Designing a nanobody against a Bacteroidota nucleotidyltransferase domain

The target is a nucleotidyltransferase domain-containing protein from Bacteroidota, possibly just one domain of it.

Target sequence: MENTLNSLISSLKLLSNNKCYLFGSIIDENRNLKNDIDILILYKNENEPKIIREKLDQILILFPIHIIFLTYEEEDELNFIQRVNAVLI

Starting nanobody: DVQLVESGGGLVQAGGSLGLSCAASGTISSINVMGWYRQAPGKQREMVATSAYSGGTTYADSAKGRFTISRDNAKNTVYLQMNSLKPEDTAVYYCNYLQLEEGRGYGDYWGQGTQVTVSS

Predicted complex (target, then binder):
């Protein structure tokens, strides 16, 4: 998991138009490194989720990584980041 | 569809305690956050406490040390134990259930609210 997490973080930092966050058990006080990696990606254009998943394909097959997509407007309405204490990548 | 059933509100004297509960049923997602919000007359709704599926909790400053949120994942139920209640805690308390689907999609569900009144 640690190598996969580092590779994922590096790839996500290359997404200059998207804010990306870690959340879930990987950032919790009771962290379990055998669990899934949960990622939130904020986007503007409807084509971005498909393009981003394609860029990450080879990392995504290595480990259970769950990617949640919200538009910036949806996050402004939901305030999900605060509700789960998500951490900016 | 998710349905929320709230219970436990009422009238209590200052310094007293109340417990709230909220059960979620229907199509439940594993990535979810349950929480309690409150709205006093003439004020905006504010967060009181949240409990994430992964075990993390968050409290508003006004609730820390007095209120405790907990959840029973088997029953999809969240609880708020409120101790040392003050008149300023008087509000309608709402249960909230937010779930996210992998990829795109979410459901944001609110209970009907339960009145908590703290008399001096």
């Amino acid at each position: 998991m640690e190598n996969t997490l580092n590779s994922l973080i590096s790839s996500l930092k290359l997404l200059s138009n998207n804010k990306c966050y870690l959340f879930g058990s990987i950032i919790d006080e009771n962290r379990n490194l055998k669990n899934d990696i949960d990622i939130l990606i904020l986007y503007k254009n409807e084509n971005e989720p498909k393009i981003i998943r394609e860029k990450l394909d080879q990392i995504l097959i290595l480990f259970p990584i769950h990617i949640i997509f919200l538009t910036y407007e949806e996050e402004d309405e939901l305030n999900f980041i605060q509700r789960v204490n998500a951490v900016l990548i | 569809d998710v349905q929320l059933v709230e219970s436990g509100g009422g009238l209590v004297q200052a310094g007293g305690s109340l417990g709230l509960s909220c059960a979620a049923s229907g199509t439940i997602s594993s990535i979810n956050v349950m929480g309690w919000y409150r709205q006093a007359p003439g004020k905006q709704r504010e967060m009181v406490a949240t409990s994430a599926y992964s075990g993390g909790t968050t409290y508003a400053d006004s609730a820390k040390g007095r209120f405790t949120i907990s959840r029973d994942n088997a029953k999809n139920t969240v609880y708020l134990q409120m101790n040392s209640l003050k008149p300023e805690d008087t509000a309608v308390y709402y249960c909230n259930y937010l779930q996210l689907e992998e990829g795109r999609g979410y459901g944001d569900y609110w209970g009907q609210g339960t009145q908590v009144t703290v008399s001096s």

The site includes a strand running from target Ile65 to Leu70, a helical stretch bearing Leu78, Phe80 and Arg83, and a flank around Phe23, Asp28 and Asp38. Numbering is sequential along each chain and follows no antibody scheme. All structures and binding outcomes here are computed, and none is measured. Each variant is built on the running best, initially the starting nanobody, and its edits are kept only if it does better.

We begin with V33R, G55N and G56E. Binder Val33 rests against target Arg83 and Val84, Gly55 grazes target Asp28, and the Gly56 backbone hydrogen-bonds to that aspartate. The predicted outcome for engagement of the target is a large loss. No reliable pose emerges. Like-charge repulsion is plausible, since arginine arrives beside an arginine and glutamate beside an aspartate.

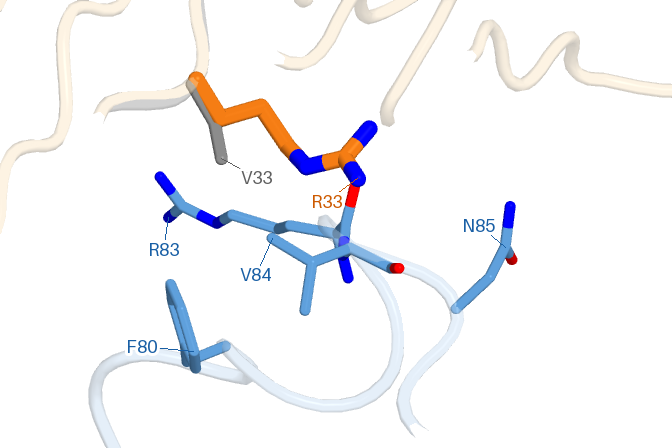
V33R laid onto the earlier pose near target Phe80, Arg83 and Val84, with the old side chain gray, the new one orange and target residues blue. These views use one predicted model apiece and draw its polar contacts as dashes; the text counts only contacts that most of the models share.

Next come L98F, E101L and E102Q in CDR3. Binder Leu98 nestles among target Leu78, Phe80 and Arg83, Glu101 skims target Ile68, and Glu102 lies against target His66. With these edits, predicted binding gets worse. The placement is uncertain, but phenylalanine may be too bulky for the leucine's space, or the lost acidic groups may matter.

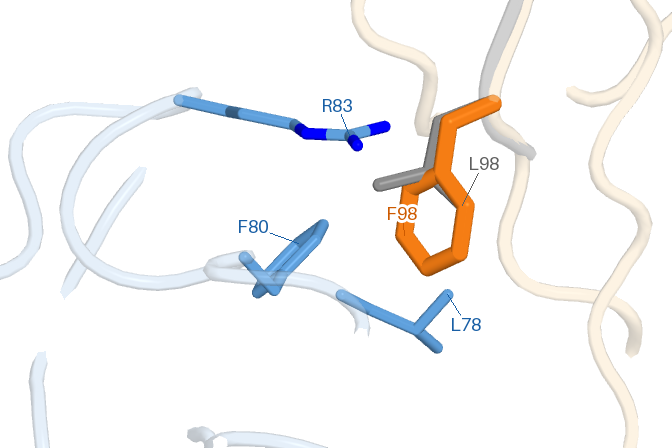
L98F with target Leu78, Phe80 and Arg83.

Now take V33D, G55K and E102L, at binder positions facing target Arg83 and Val84, Asp28, and His66 respectively. In silico, this variant's affinity falls far below the running best. It has no dependable pose. Aspartate near Arg83 and lysine near Asp28 look complementary, but matching charges on paper evidently does not rescue this combination.

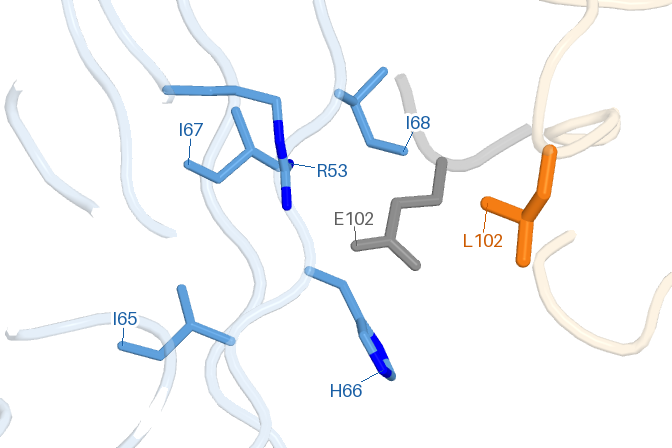
E102L laid onto the earlier pose, with target Arg53, His66 and Ile67.

G103M is a single edit. The backbone of binder Gly103 hydrogen-bonds to the backbones of target Ile67 and Phe69. The computed outcome is a loss, and the binding mode becomes unclear. Glycine probably allows a close approach, or a backbone shape, that a residue with a side chain cannot easily match.

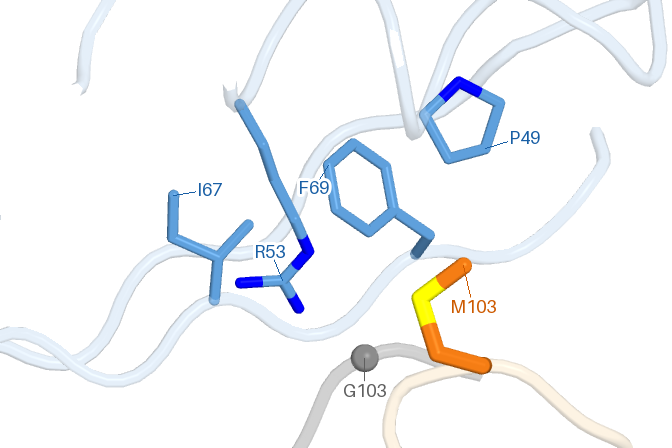
G103M with target Pro49, Arg53, Ile67 and Phe69.

Consider Y53N, G55D and L100N. Binder Tyr53 touches target Phe23 and hydrogen-bonds to Asp38, Gly55 sits near target Asp28, and Leu100 covers target Ile68, Leu70 and Phe80. Here, predicted binding gets much worse. No pose can be trusted, though asparagine seems a poor replacement for either large side chain against nonpolar surface.

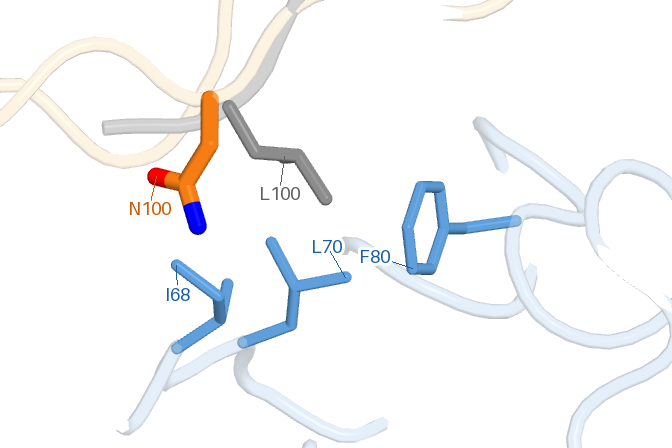
L100N laid onto the earlier pose, with target Ile68, Leu70 and Phe80.

The edits S54D, G56T and T58V all fall in CDR2. Binder Ser54 contacts target Gly24 and Ser25, Gly56 bonds to target Asp28, and Thr58 brushes target Gln82, Arg83 and Asn85. Modelled affinity improves, and this variant becomes the running best. Asp54 hydrogen-bonds to the target Gly24 backbone, Thr56 meets target Val84 and Asn85, and Val58 leans on target Arg83. Binder Val33 and Thr50 also gain contacts, while Asp108 loses its salt bridge to target Arg83. A snugger loop may explain the gain, but no edit can claim it alone.

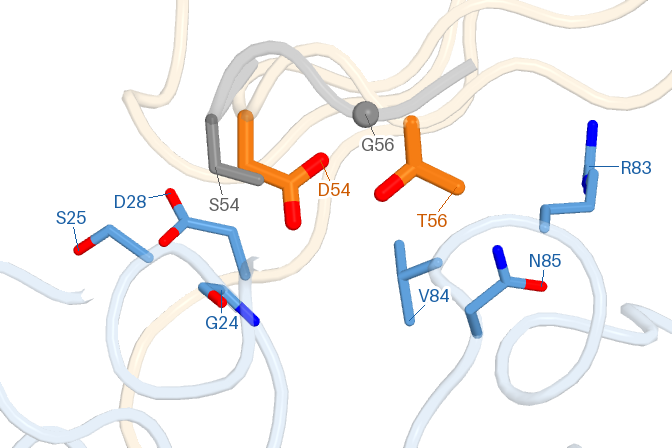
S54D and G56T with target Gly24, Ser25, Asp28, Val84 and Asn85.

We turn to A52F, N96K and E102M. Binder Ala52 lightly touches target Arg83 and Val84, Asn96 hydrogen-bonds to that arginine, and Glu102, beside target His66, now forms a salt bridge with target Arg53. The predicted result for engagement is a large loss. The nanobody adopts a different pose, with Phe52 against target Leu78 and Arg83, Lys96 just reaching target Phe69 and Leu70, and Met102 lacking a steady partner. Removing the polar partners of both target arginines may have unseated it.

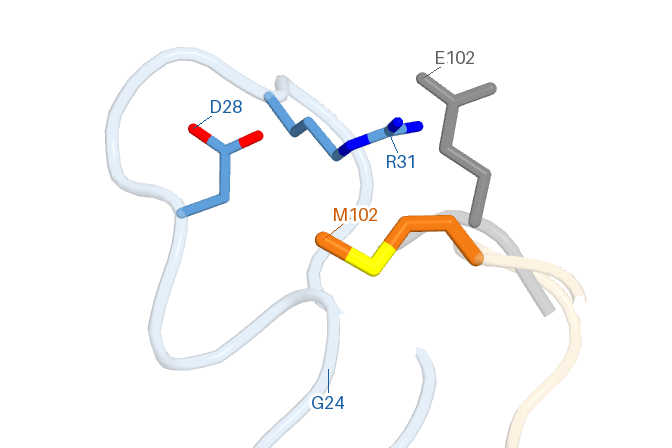
E102M with the old binder laid onto the new pose, alongside target Gly24, Asp28 and Arg31.

Another variant combines E101W, R104Y and Y106R. Binder Glu101 grazes target Ile68, Arg104 hydrogen-bonds to target Tyr43 and lies along Pro49, and Tyr106 rests on target Glu74 and Leu78. In the model, binding gets much worse, and no clear pose is found. Arginine could pair with Glu74, but may cover Leu78 less well than a ring does.

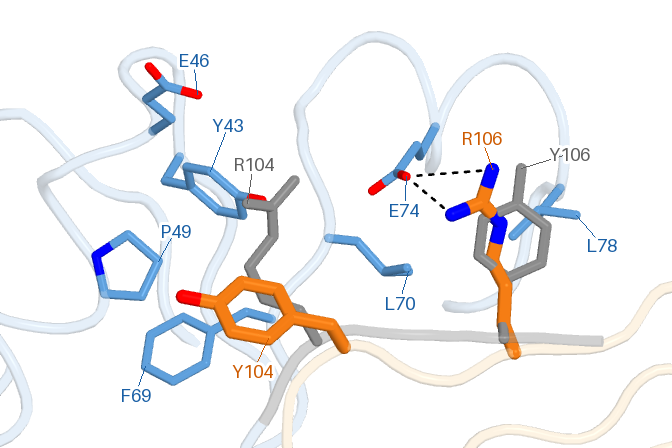
R104Y and Y106R with target Tyr43, Pro49, Glu74 and Leu78.

Next are N96Q, R104Y and D108Q. Binder Asn96 bonds to target Arg83, Arg104 engages target Tyr43 and Pro49, and Asp108 skims target Leu78. Computed affinity declines relative to the running best. Gln96 keeps the hydrogen bond and Gln108 the light touch, while Tyr104 contacts target Pro49 and Phe69 but leaves Tyr43. That departure may be costly, as may the lost negative charge near target Arg83.

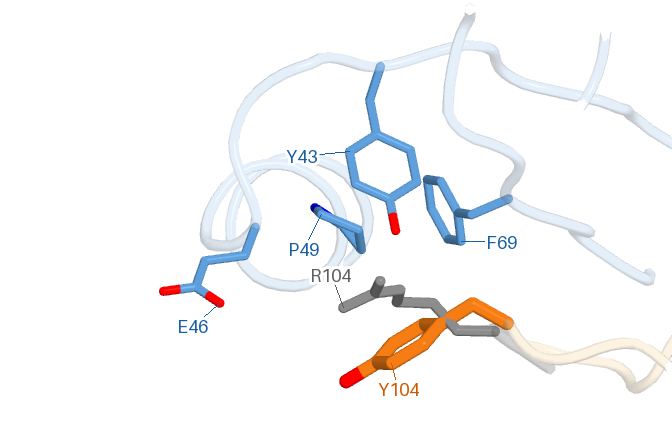
R104Y with target Tyr43, Glu46, Pro49 and Phe69.

Now consider N32H, A52L, N96D and E102D. Binder Asn32 has no steady partner, Ala52 and Asn96 are still by target Arg83, and Glu102 engages target Arg53 and His66. The predicted outcome is an improvement, giving a new running best. Asp96 turns a hydrogen bond with target Arg83 into a salt bridge. Asp102 keeps the bridge to target Arg53 and adds a hydrogen bond to the Ile67 backbone. Leu52 takes over target Phe23 from binder Tyr53, and His32 stays unengaged. Binder Ile31, Met47 and Thr50 gain contacts as Val33 loses some. Short acids beside the arginines are an attractive explanation, though the edits are not separated.

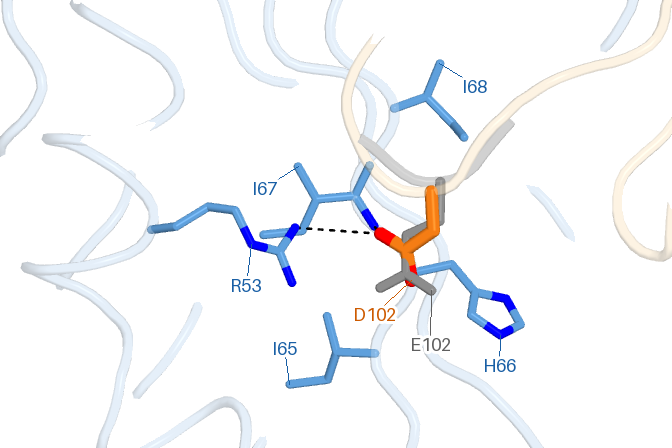
E102D with target Arg53, His66 and Ile67.

E101D shortens a binder glutamate that only brushes target Ile67 and Ile68. With this edit, predicted binding gets worse. Asp101 still brushes Ile68, and binder Arg104 loses its packing against target Tyr43. The edited residue's own contacts explain little, so the effect may pass through the shape of the loop.

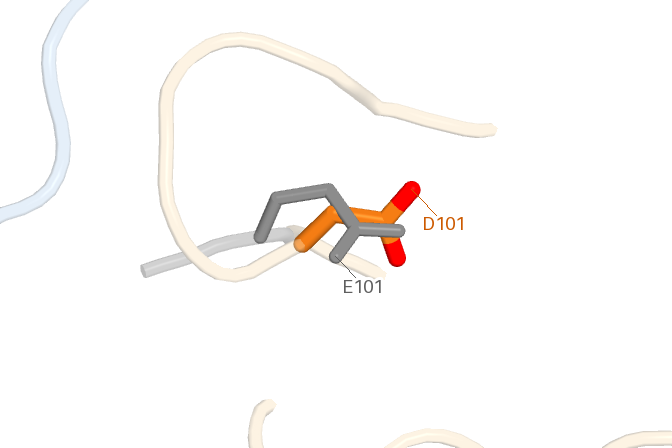
E101D, with no target residue close enough to draw.

D54S, V58T, D96N and D102E restore starting residues. Binder Asp54 now hydrogen-bonds with target Ser25 and Arg31, despite the like charge of nearby Asp38. Val58 touches target Val84 and Asn85, while Asp96 and Asp102 pair with target Arg83 and Arg53. In silico, affinity drops far below the running best. Both salt bridges go, as do the bonds to the target Ser25 and Ile67 backbones, and Thr58 makes only glancing contact. These positions appear to matter as a group.

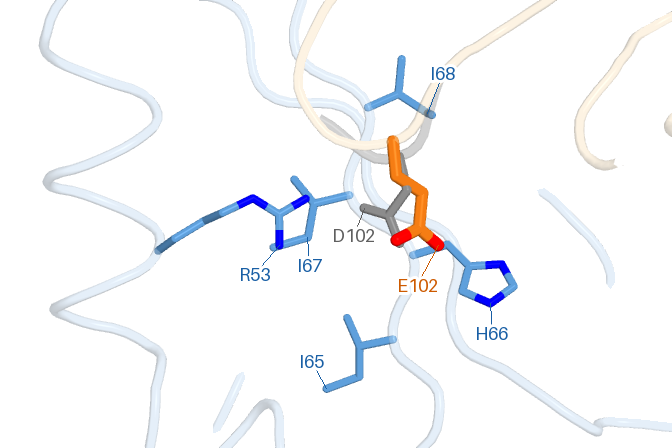
D102E with target Arg53, His66 and Ile67.

Take L98D, L100S and D102Y. Binder Leu98 and Leu100 together cover target Ile68, Leu78 and Phe80, and Asp102 holds target Arg53 and Ile67. The computed outcome is a large loss, with no credible pose. Small polar residues probably leave the hydrophobic patch poorly covered, and tyrosine cannot supply the salt bridge.

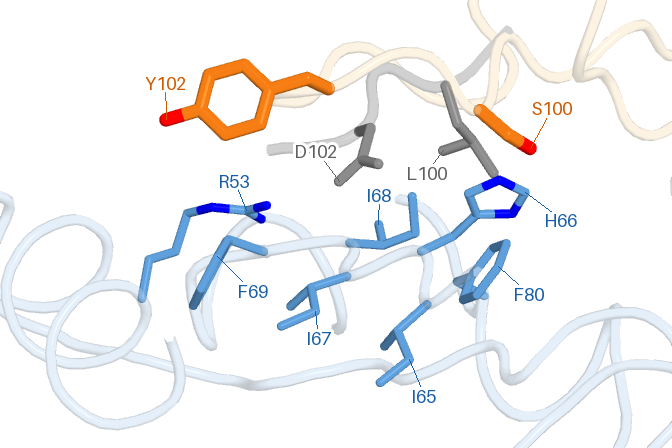
D102Y and L100S laid onto the earlier pose, with target Arg53, Ile67, Ile68 and Phe80.

We come to I31P, E101D and G103E. Binder Ile31 contacts target His66 and Ile68, Glu101 skims the same strand, and Gly103 pairs with the target backbone at Ile67 and Phe69. Predicted binding gets much worse. Pro31 keeps only His66, Asp101 and Glu103 have no steady partners, and binder Asp102 loses its bond to target Ile67. CDR3 seems to peel off the strand, consistent with a need for glycine at 103, although E101D is already unfavorable alone.

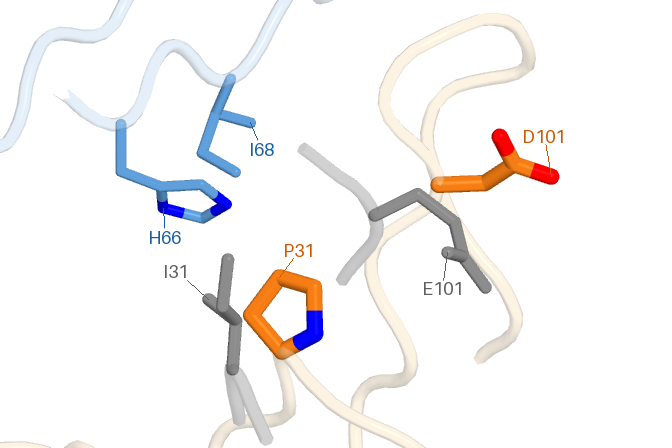
I31P and E101D with target His66 and Ile68.

Next we have L52W, V58T, L98W and R104G. Binder Leu52 touches target Phe23, Val58 target Val84 and Asn85, Leu98 the patch around target Phe80, and Arg104 target Tyr43 and Pro49. Modelled affinity declines steeply relative to the running best, and the pose is unresolved. The tryptophans may overfill spaces suited to leucine, while glycine removes the side chain that reaches Tyr43.

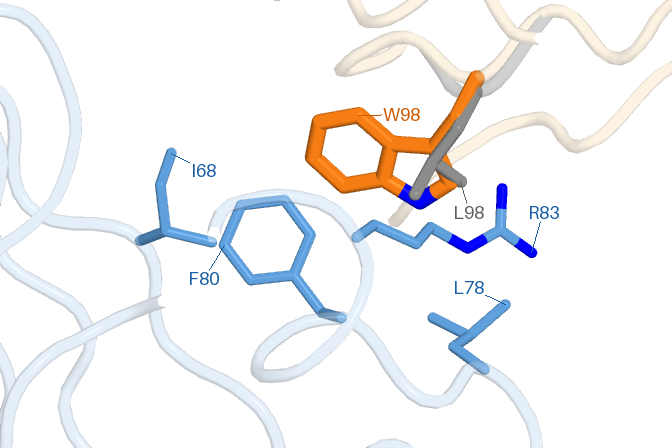
L98W laid onto the earlier pose, with target Ile68, Leu78, Phe80 and Arg83.

D102W alone replaces the binder aspartate that bonds to target Arg53 and the Ile67 backbone. The predicted outcome for engagement is a loss. Trp102 lies against target His66 and Ile68, but both polar bonds disappear, along with the packing of binder Arg104 against target Tyr43. Extra nonpolar contact apparently does not repay what the acid provides.

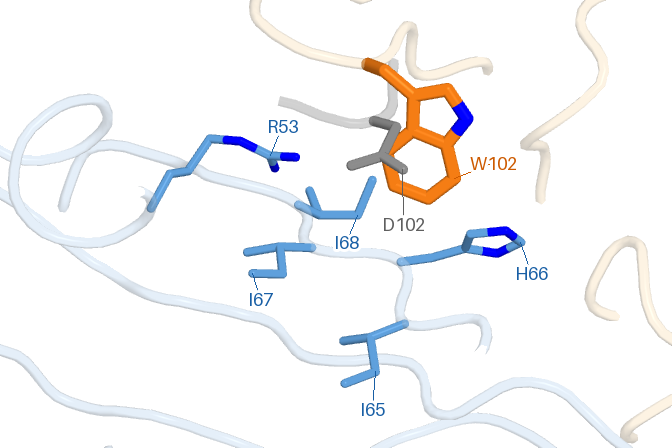
D102W with target Arg53, His66, Ile67 and Ile68.

S29G changes a binder CDR1 serine that has no steady contact with the target. Here, predicted binding gets better, and the edit joins the running best. Gly29 has no steady partner either, and binder Thr56 loses a contact with target Gly24. The contacts do not explain the gain, though glycine might ease the loop's conformation.

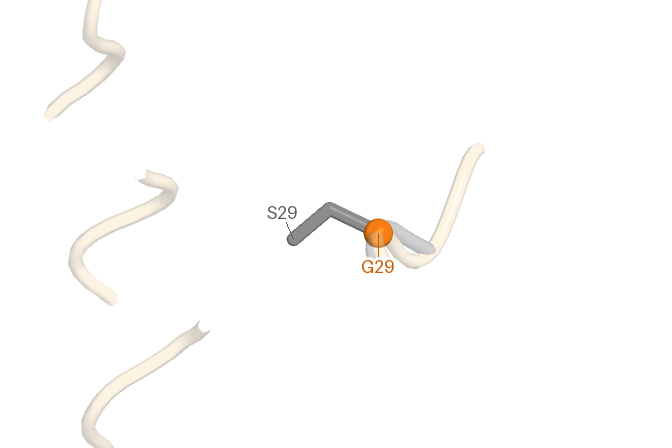
S29G, with no target residue near enough to draw.

Consider Y53S, G55Q and R104M. Binder Tyr53 hydrogen-bonds to target Asp38 and His66, Gly55 grazes target Arg31, and Arg104 lies against target Tyr43 and Pro49. In silico, affinity declines relative to the running best. Met104 preserves that packing, but Ser53 and Gln55 find no steady partners, and binder Leu98 slips from target Phe80. Losing the tyrosine's hydrogen bonds is a likely contributor.

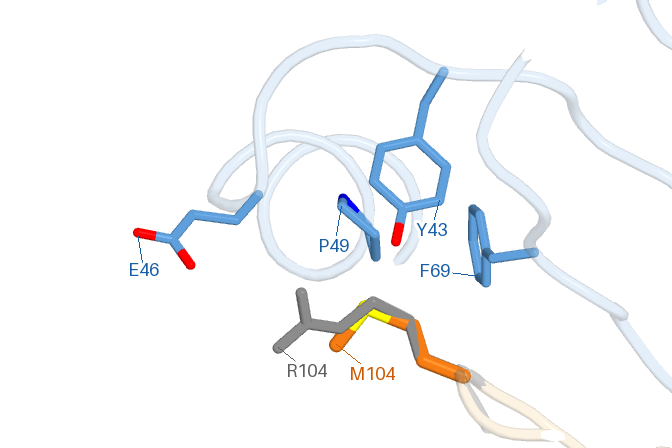
R104M with target Tyr43, Glu46, Pro49 and Phe69.

The overall best carries S29G, N32H, A52L, S54D, G56T, T58V, N96D and E102D. It is predicted to bind far better than the start, with a confidently modelled interface.

Final sequence: DVQLVESGGGLVQAGGSLGLSCAASGTIGSIHVMGWYRQAPGKQREMVATSLYDGTTVYADSAKGRFTISRDNAKNTVYLQMNSLKPEDTAVYYCDYLQLEDGRGYGDYWGQGTQVTVSS

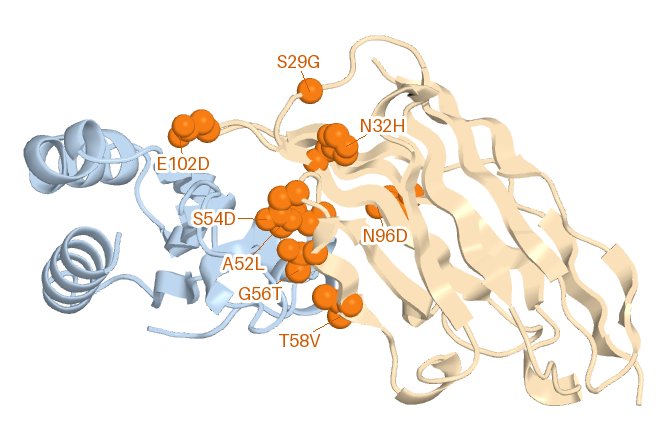
The final complex, with the target pale blue, the binder pale orange and side chains that differ from the start as orange spheres.

What does this target want from a binder? The predictions favor a CDR3 that pairs with the target backbone at Ile67 and Phe69 through Gly103, with Glu101 retained nearby. They favor leucines at binder positions 98 and 100 over target Ile68, Leu78 and Phe80, and aspartates at 96 and 102 facing target Arg83 and Arg53, with binder Asp108 also pairing with Arg83. Binder Arg104 supplies a long side chain along target Tyr43 and Pro49, Tyr106 a ring against target Glu74 and Leu78, and Ile31 nonpolar contact with target His66 and Ile68.

In CDR2, the favored arrangement has Leu52 against target Phe23, Tyr53 bonding to target Asp38 and His66, Asp54 bonding to the target Ser25 backbone, and compact Thr56 and Val58 beside target Asp28 and Val84 respectively. Glycine is preferred to serine at binder position 29, for reasons the contacts do not reveal.

The single edits argue against adding bulk at binder position 103, trading the acid at 102 for a large ring, or shortening Glu101. With less certainty, because the edits come in groups, the predictions also discourage aromatics at 52 or 98, polar replacements for the CDR3 leucines, charge at 33, lysine at 96 and replacing Gly55.